Interviewer: Which surface of the target does this antibody cover?

Designer: The target is a SpoVG family protein from Rhizobiaceae. The antibody's Fv lies along a helical stretch near the end of its sequence and reaches onto neighbouring strands. All structures and binding effects here are computed, not measured.

Interviewer: The target sequence is: MQITDFKTIDEPSGGHRAIAVFDLELTDECRLYGLRLLRMRDGRLLTFAPQSGYRRVASFATPLAERITRLALDQYEALTAYDRIRAA

The starting Fv is: VH: QVQLVQSGAEVKKPGSSVKVSCKASGYNFATILVNWVRQAPGQGLEYLGIILALKNGTNYNEKFKGRVTITADKSTSTAYMELSSLRSEDTAVYYCARERFSIFDLDSGIDVWGQGTMVTVSS VL: DVVMTQSPLSLPVTLGQPASISCRSSQSLLDSNGNTHLYWFQQRPGQSPRRLIYQVSNRDSGVPDRFSGSGSGTDFTLKISRVEAEDVGVYYCMQSLQLPYTFGQGTKLEIK

Predicted starting complex, target first:
């Protein structure tokens, strides 16, 4: 399971904040596009699939959602650190 | 458990270069930061620079800019520090140190140090 | 660069007595998220540094509770409530708010 095309953002999203958008190679045979890492008002970090109209195009069982979120958080923190060390 | 294992002691002549390796055991080498710090005999700690392997992002202490090069090999989970144009005052123990960067977790910053590599510069 | 100043540089202490080490930074170590990037390391004779305290006051895993950190802004303190023989070594504060990271000069703790 591998993240690709990871980009940090800072956008409001339904009373929460979207902090990254990325693609995911879920398996060698399955790739998902446009997943979002959100920071909820209570401080929790969650990953959501994009919406088509009013419906999410995919959902994840809790164990998988937690693994995806940890992967995305690692990437987010690494890129934030990269921007810091480059700017210094 | 994370460990940093460094290459062995080196004796060098003035004007030459030394390259010290630092092998990290663990996953996510690409997303951790590796710092390099040295300590001359009987002296304090002196910062050399940092690398993030993910994008080969580096930053060097200006005191050493032009003489220090820090690189990483993700396939072997190994960071390297090369110091060129060696002088006797470069005689020191050279350490690598892992840093975790997080804005959400207080347990961040430099947490694990390598065992050190003694570099002796003598004629 | 942020200048880190430790005092005292030499600290002879009687076994079982308290010890206190001061660290002062030339500028605030508080970031925009409310985190303060001040760290304490212990270096026993002949060993690599070991992290004691992260972000001012948080003890690292396996660090005895006789060690405590405190402070804010530019003034920080490491305290040892009852010094033991194994506490002999040099103690360093470090800032990682901005690059290059900088260390205090070190405080050598010795048993009288």
């Amino acid at each position: 399971m591998q993240i690709t095309d990871f980009k940090t953002i800072d956008e409001p999203s339904g009373g929460h904040r979207a902090i990254a958008v990325f693609d995911l190679e879920l398996t060698d045979e399955c790739r998902l596009y446009g997943l979002r890492l959100l920071r909820m008002r209570d401080g929790r970090l969650l990953t959501f699939a994009p919406q088509s109209g009013y419906r999410r195009v995919a959902s994840f069982a809790t164990p998988l959602a937690e693994r995806i979120t940890r992967l995305a958080l690692d990437q987010y923190e690494a890129l934030t650190a990269y921007d810091r060390i480059r700017a210094a | 458990q994370v460990q940093l294992v460094q290459s062995g002691a080196e004796v060098k002549k003035p004007g030459s270069s030394v390259k010290v390796s630092c092998k990290a055991s663990g996953y996510n080498f690409a997303t951790i930061l590796v710092n390099w710090v040295r300590q001359a005999p009987g002296q304090g700690l002196e910062y050399l620079g940092i690398i993030l392997a993910l994008k080969n992002g580096t930053n060097y202490n200006e005191k050493f800019k032009g003489r220090v090069t820090i690189t990483a090999d993700k396939s072997t989970s190994t960071a390297y520090m090369e110091l060129s144009s060696l002088r006797s005052e470069d005689t020191a123990v050279y350490y690598c140190a892992r840093e975790r960067f997080s804005i959400f977790d207080l347990d961040s910053g430099i947490d694990v140090w390598g065992q050190g590599t003694m570099v002796t510069v003598s004629s | 660069d942020v200048v880190m100043t430790q005092s005292p540089l030499s600290l002879p202490v009687t076994l079982g007595q308290p010890a206190s080490i001061s660290c002062r930074s030339s500028q605030s170590l508080l970031d925009s998220n409310g985190n303060t990037h001040l760290y304490w390391f212990q270096q026993r004779p002949g060993q690599s540094p070991r992290r004691l305290i992260y972000q001012v006051s948080n003890r690292d895993s396996g660090v005895p509770d006789r060690f405590s950190g405190s402070g804010s802004g530019t003034d920080f303190t490491l305290k040892i409530s009852r010094v033991e023989a194994e506490d002999v070594g040099v103690y360093y504060c470090m800032q990682s708010l901005q690059l290059p990271y900088t260390f205090g000069q070190g405080t050598k703790l010795e048993i009288k």

Designer: Numbering runs sequentially along each chain, without an antibody scheme. Binder residues are marked VH or VL; unmarked residues are the target's.

Interviewer: VH Ile103 rests against Tyr76. How would binding shift with VH Ile103→Tyr?

Designer: It would probably weaken greatly. No reliable pose emerges, so I can only infer that the larger ring fits poorly in this setting.

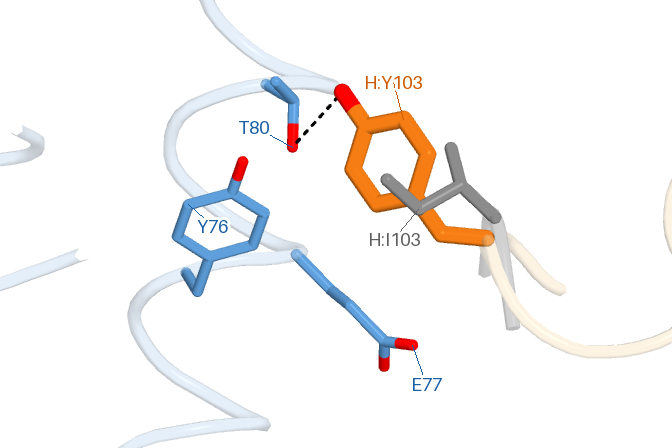
VH Ile103→Tyr, with the old side chain gray, the new one orange, and target Tyr76, Glu77 and Thr80 blue. Only one of the repeated predictions is pictured each time, with dashes for its possible hydrogen bonds; the text follows the consensus of the predictions, so the two can differ.

Interviewer: VH Asn28 has no steady contact, VH Leu54 touches Leu79, VH Phe101 covers Glu77, Thr80 and Ala81, and VL Tyr101 packs against and hydrogen-bonds to Arg84. Do VH Asn28→Arg, VH Leu54→Val, VH Phe101→Tyr and VL Tyr101→Asn together weaken or strengthen binding?

Designer: They weaken predicted binding. VH Arg28 forms a salt bridge with Asp74, and VH Tyr101 shifts toward Arg84. However, VH Val54 only grazes Ala78, and VL Asn101 keeps the hydrogen bond without the packing. Lost nonpolar contact may outweigh the polar gains.

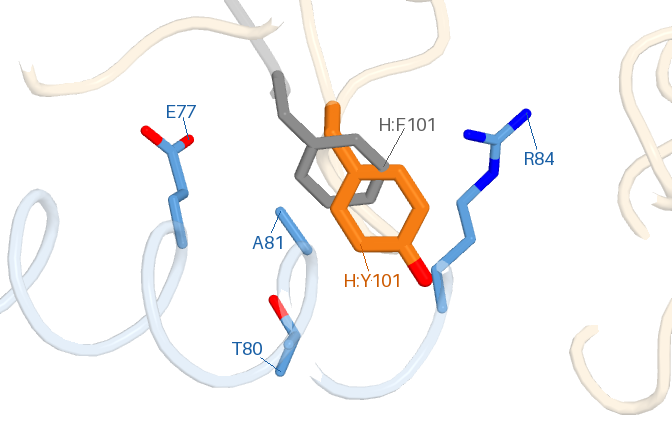
VH Phe101→Tyr beside target Glu77, Thr80, Ala81 and Arg84.

Interviewer: VH Ala30 has no lasting target contact. What is the expected effect of VH Ala30→Leu?

Designer: Essentially none is expected. Leucine finds no partner either, which probably explains it, although VH Leu54 slips off Leu79.

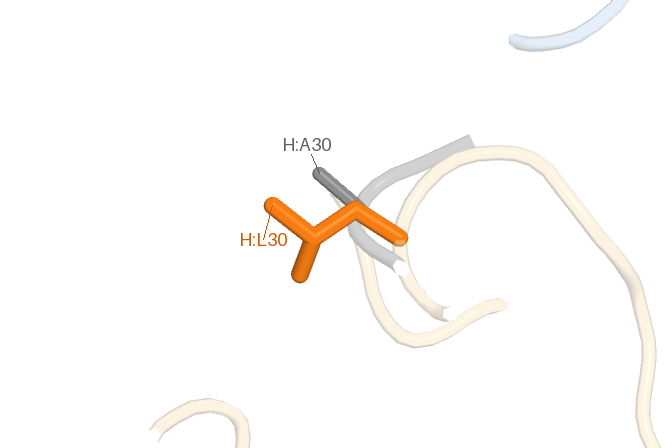
VH Ala30→Leu, with no target residue close enough to draw.

Interviewer: VH Ser102 hydrogen-bonds to Glu77, while VL His37 has no steady partner. With VH Ser102→Asn and VL His37→Tyr, would the antibody lose grip?

Designer: Yes, its predicted grip loosens. The pose is uncertain. Longer asparagine might disrupt serine's hydrogen bond, but either replacement could be responsible.

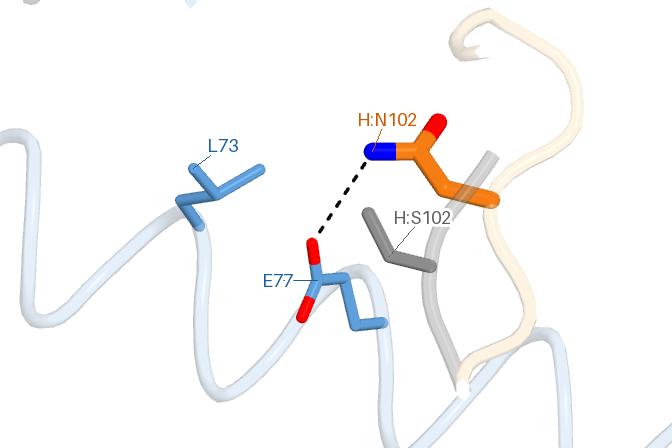
VH Ser102→Asn near target Leu73 and Glu77.

Interviewer: VH Ile50 touches Ile85, VH Leu52 meets Ala78 and Tyr82, VH Phe101 covers Glu77, Thr80 and Ala81, and VH Phe104 contacts Arg39, Leu45 and Leu73. Would combining VH Ile50→Val, VH Leu52→Phe, VH Phe101→Lys and VH Phe104→Asp help or hurt?

Designer: It is predicted to hurt, and gives no dependable pose. Burying charges where rings covered largely nonpolar surface is plausibly costly, though the replacements cannot be separated.

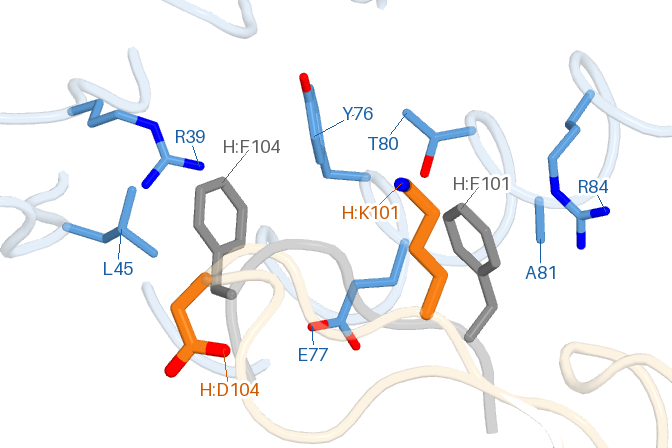
VH Phe104→Asp and VH Phe101→Lys among target residues including Arg39, Leu45, Glu77 and Ala81.

Interviewer: VH Leu33 sits against Ala81. How would binding shift with VH Leu33→Phe?

Designer: It would likely weaken. Without a trustworthy pose, crowding in this version of the interface is only a guess.

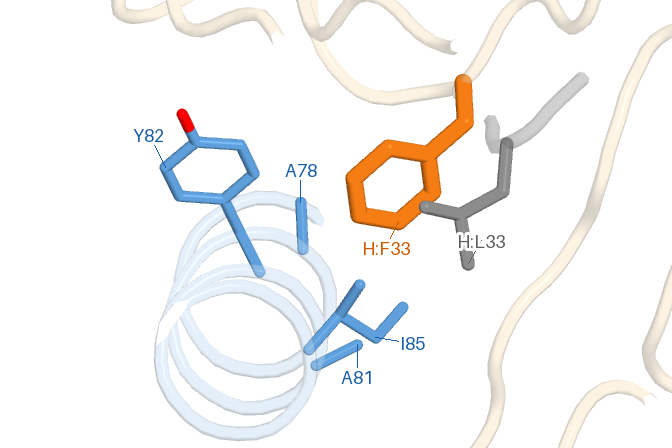
VH Leu33→Phe beside target Ala78, Ala81, Tyr82 and Ile85.

Interviewer: VL Ser96 hydrogen-bonds to Arg84 through its backbone. Does VL Ser96→Gly weaken or strengthen binding?

Designer: Neither; predicted binding is about steady. Glycine keeps that backbone bond, suggesting the serine side chain is dispensable.

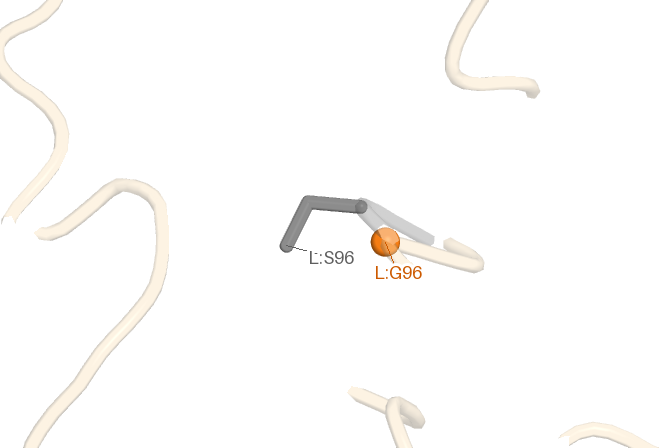
VL Ser96→Gly, with no target residue within drawing distance.

Interviewer: VH Phe101 lies over Glu77, Thr80 and Ala81. What should we expect from VH Phe101→Leu?

Designer: Little change in binding is expected. Leucine still covers Glu77 and Ala81, and VH Ile103 picks up Thr80. Some contacts go, including the bond from VH Ser102 to Glu77, but a smaller hydrophobic residue apparently suffices.

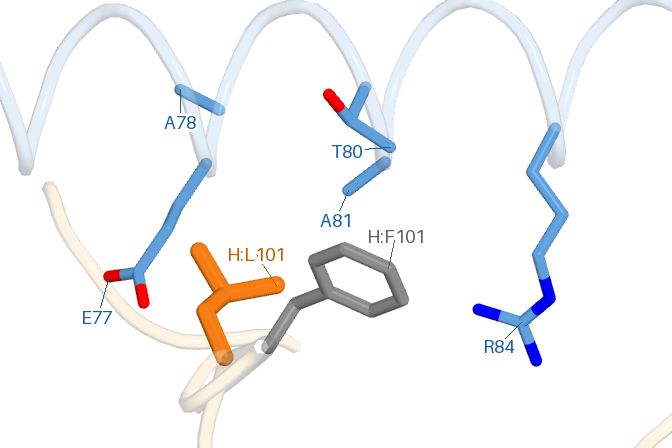
VH Phe101→Leu near target Glu77, Ala78, Thr80, Ala81 and Arg84.

Interviewer: The starting Fv remains the best design so far, with VH Ser102 bonded to Glu77 and VH Ile103 against Tyr76. Would VH Ser102→Asn plus VH Ile103→Tyr cost it grip?

Designer: Yes, its modelled grip loosens sharply. No credible pose explains why, though the result resembles that of VH Ile103→Tyr alone.

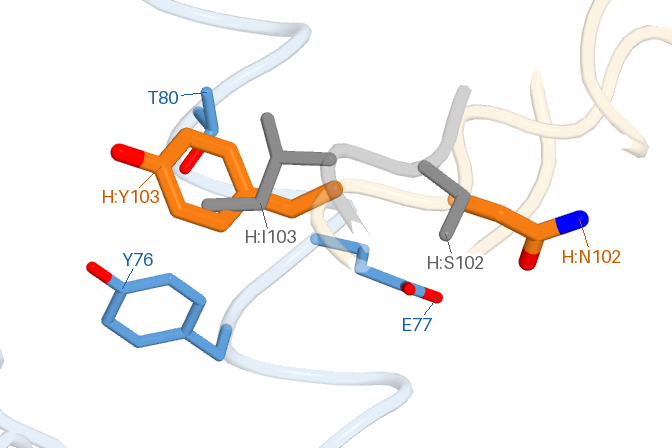
VH Ile103→Tyr and VH Ser102→Asn beside target Tyr76, Glu77 and Thr80.

Interviewer: VH Ile103 touches Tyr76, the VL Ser96 backbone bonds to Arg84, and VL Asn33 and VL His37 lack steady contacts. Would VH Ile103→Tyr, VL Asn33→Asp, VL His37→Tyr and VL Ser96→Gly together help or hurt?

Designer: They are predicted to help, and all four carry forward. The pose shifts. VH Tyr103 nestles among Leu45, Leu73, Tyr76 and Glu77, and its backbone bonds to Glu77 as VH Ser102 lets go. Around Arg84, VL Tyr37 packs, VL Asp33 brushes past, and VL Gly96 keeps its bond. Since VH Tyr103 fares badly alone, the VL replacements may support a pose that accommodates its ring.

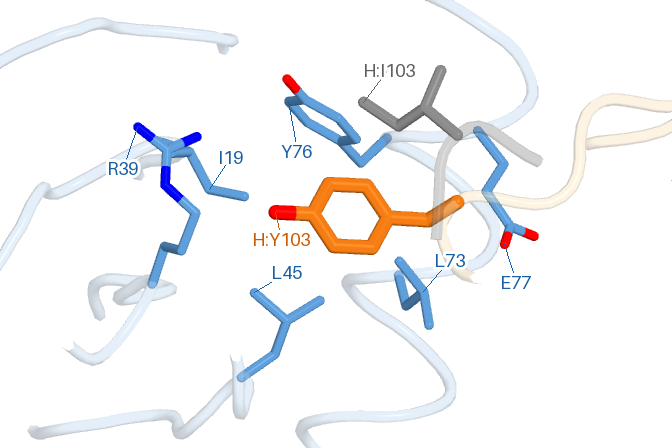
VH Ile103→Tyr among target Ile19, Arg39, Leu45, Leu73, Tyr76 and Glu77.

Interviewer: In that design, VH Leu33 and VH Leu52 both touch Tyr82. How would binding shift with VH Leu33→Tyr and VH Leu52→Tyr?

Designer: It would probably weaken severely, and the pose is unresolved. Two bulky rings aimed at one spot may crowd each other or bury unpaired hydroxyls.

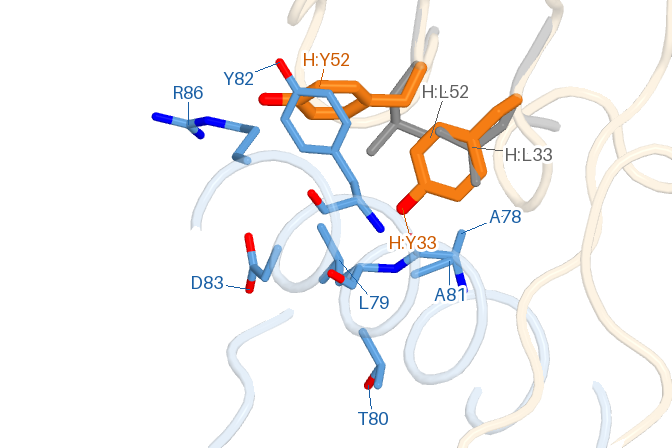
VH Leu33→Tyr and VH Leu52→Tyr laid onto the earlier design's pose, near target residues including Ala78, Ala81 and Tyr82.

Interviewer: VL Tyr37 leans on Arg84. Does VL Tyr37→Leu weaken or strengthen binding?

Designer: It greatly weakens predicted binding, leaving no reliable pose. This step isolates the tyrosine, whose flat aromatic face may suit arginine's charged group in a way leucine cannot.

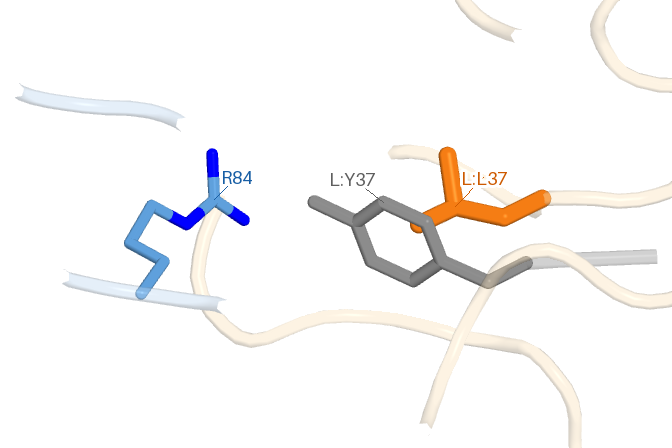
VL Tyr37→Leu beside target Arg84.

Interviewer: VH Gly57 scarcely reaches Tyr82, and VL Leu99 contacts Ile85. What is the expected effect of VH Gly57→Phe with VL Leu99→Ile?

Designer: They are expected to enhance binding, and both join the best design so far. VH Phe57 covers Tyr82 and Ile85, VL Ile99 retains Ile85, and VH Glu99 gains a salt bridge with Arg84. Added nonpolar coverage is a likely reason, though neither replacement is isolated.

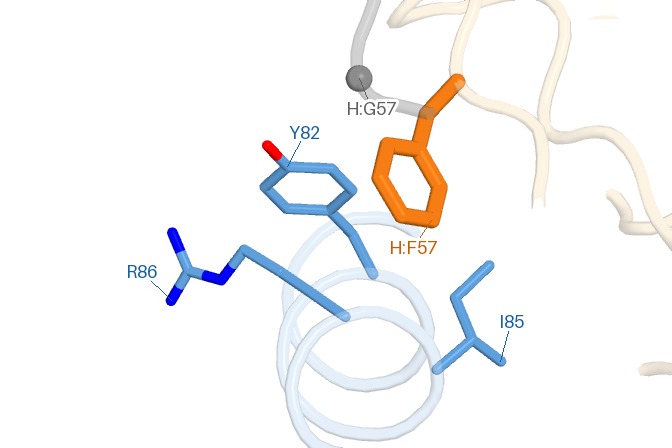
VH Gly57→Phe beside target Tyr82, Ile85 and Arg86.

Interviewer: With VH Phe57 on Tyr82 and Ile85, and VL Ile99 on Ile85, would VH Phe57→Gly plus VL Ile99→Ala loosen the grip?

Designer: Yes, the computed grip loosens. VH Gly57 merely skims Tyr82, and VL Ala99 hardly reaches Ile85 and Ala88. Shrinking both probably leaves this patch poorly covered.

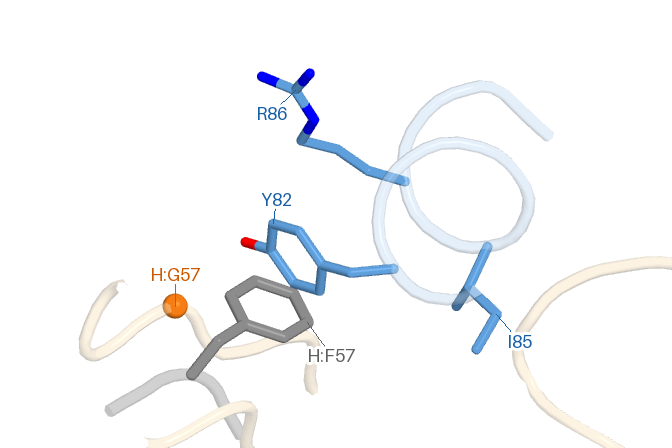
VH Phe57→Gly near target Tyr82, Ile85 and Arg86.

Interviewer: The best design so far retains VH Phe57 and VL Ile99 on that patch, while VH Leu33 grazes Ala81 and Ile85 and VL Gly96 bonds to Arg84. Would VH Leu33→Ala, VH Phe57→Gly, VL Gly96→Glu and VL Ile99→Ala help or hurt?

Designer: They are predicted to hurt badly, with no convincing pose. The loss exceeds the previous step's, suggesting a further cost from trimming VH Leu33, introducing glutamate, or both.

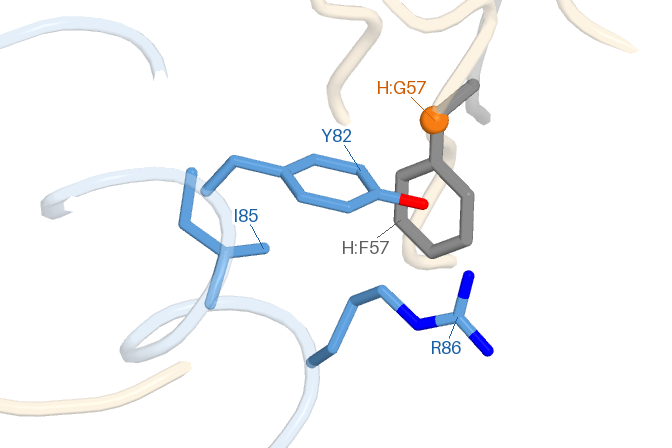
VH Phe57→Gly with target Tyr82, Ile85 and Arg86.

Interviewer: VH Leu33 still just grazes Ala81 and Ile85. How would binding shift with VH Leu33→Phe in this design?

Designer: It would probably strengthen, and the replacement is kept. The ring contacts Ala81, Tyr82 and Ile85, although VL Ile99 loses Ile85. The same replacement fares worse in the starting Fv, so the intervening changes may have opened room that phenylalanine fills.

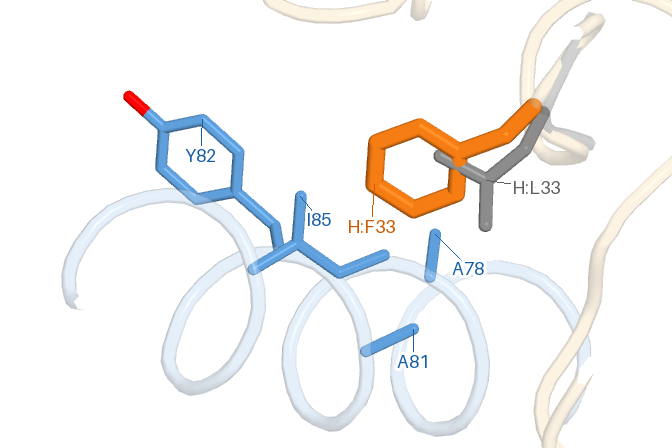
VH Leu33→Phe among target Ala78, Ala81, Tyr82 and Ile85.

Interviewer: Which design is best overall?

Designer: This one, carrying VH Leu33→Phe, VH Gly57→Phe, VH Ile103→Tyr, VL Asn33→Asp, VL His37→Tyr, VL Ser96→Gly and VL Leu99→Ile. Its predicted binding is far better than the starting Fv's, and its interface is modelled with confidence.

Its sequence is: VH: QVQLVQSGAEVKKPGSSVKVSCKASGYNFATIFVNWVRQAPGQGLEYLGIILALKNFTNYNEKFKGRVTITADKSTSTAYMELSSLRSEDTAVYYCARERFSYFDLDSGIDVWGQGTMVTVSS VL: DVVMTQSPLSLPVTLGQPASISCRSSQSLLDSDGNTYLYWFQQRPGQSPRRLIYQVSNRDSGVPDRFSGSGSGTDFTLKISRVEAEDVGVYYCMQGLQIPYTFGQGTKLEIK

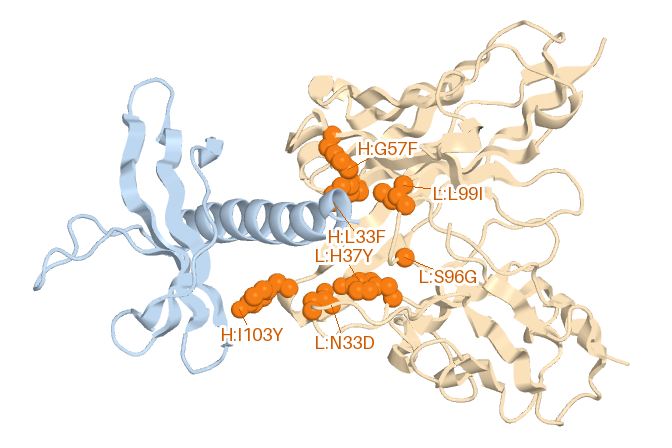
The whole final complex, with the target pale blue, the binder pale orange, and side chains that differ from the start as orange spheres.

Interviewer: What does this target want from a binder?

Designer: The predictions favor aromatic side chains on three patches. VH Tyr103 and VH Phe104 cover Leu45 and Leu73, with the tyrosine also hydrogen-bonding to Arg39 and, through its backbone, Glu77. VH Phe33 and VH Phe57 cover Tyr82 and Ile85, supported by VH Ile50 and VH Leu52. VL Tyr37 lies against Arg84, which also takes a salt bridge from VH Glu99 and a backbone bond from VL Gly96. Between the patches, VH position 101 accepts phenylalanine or, in the starting Fv at least, leucine.

The predictions disfavor leucine at VL 37, paired tyrosines at VH 33 and 52, shrinking VH 57 and VL 99 together, and possibly charges at VH 101 and 104. They also caution against adding rings regardless of context: VH Tyr103 and VH Phe33 are each unfavorable alone in the starting Fv, and are favored only alongside other replacements.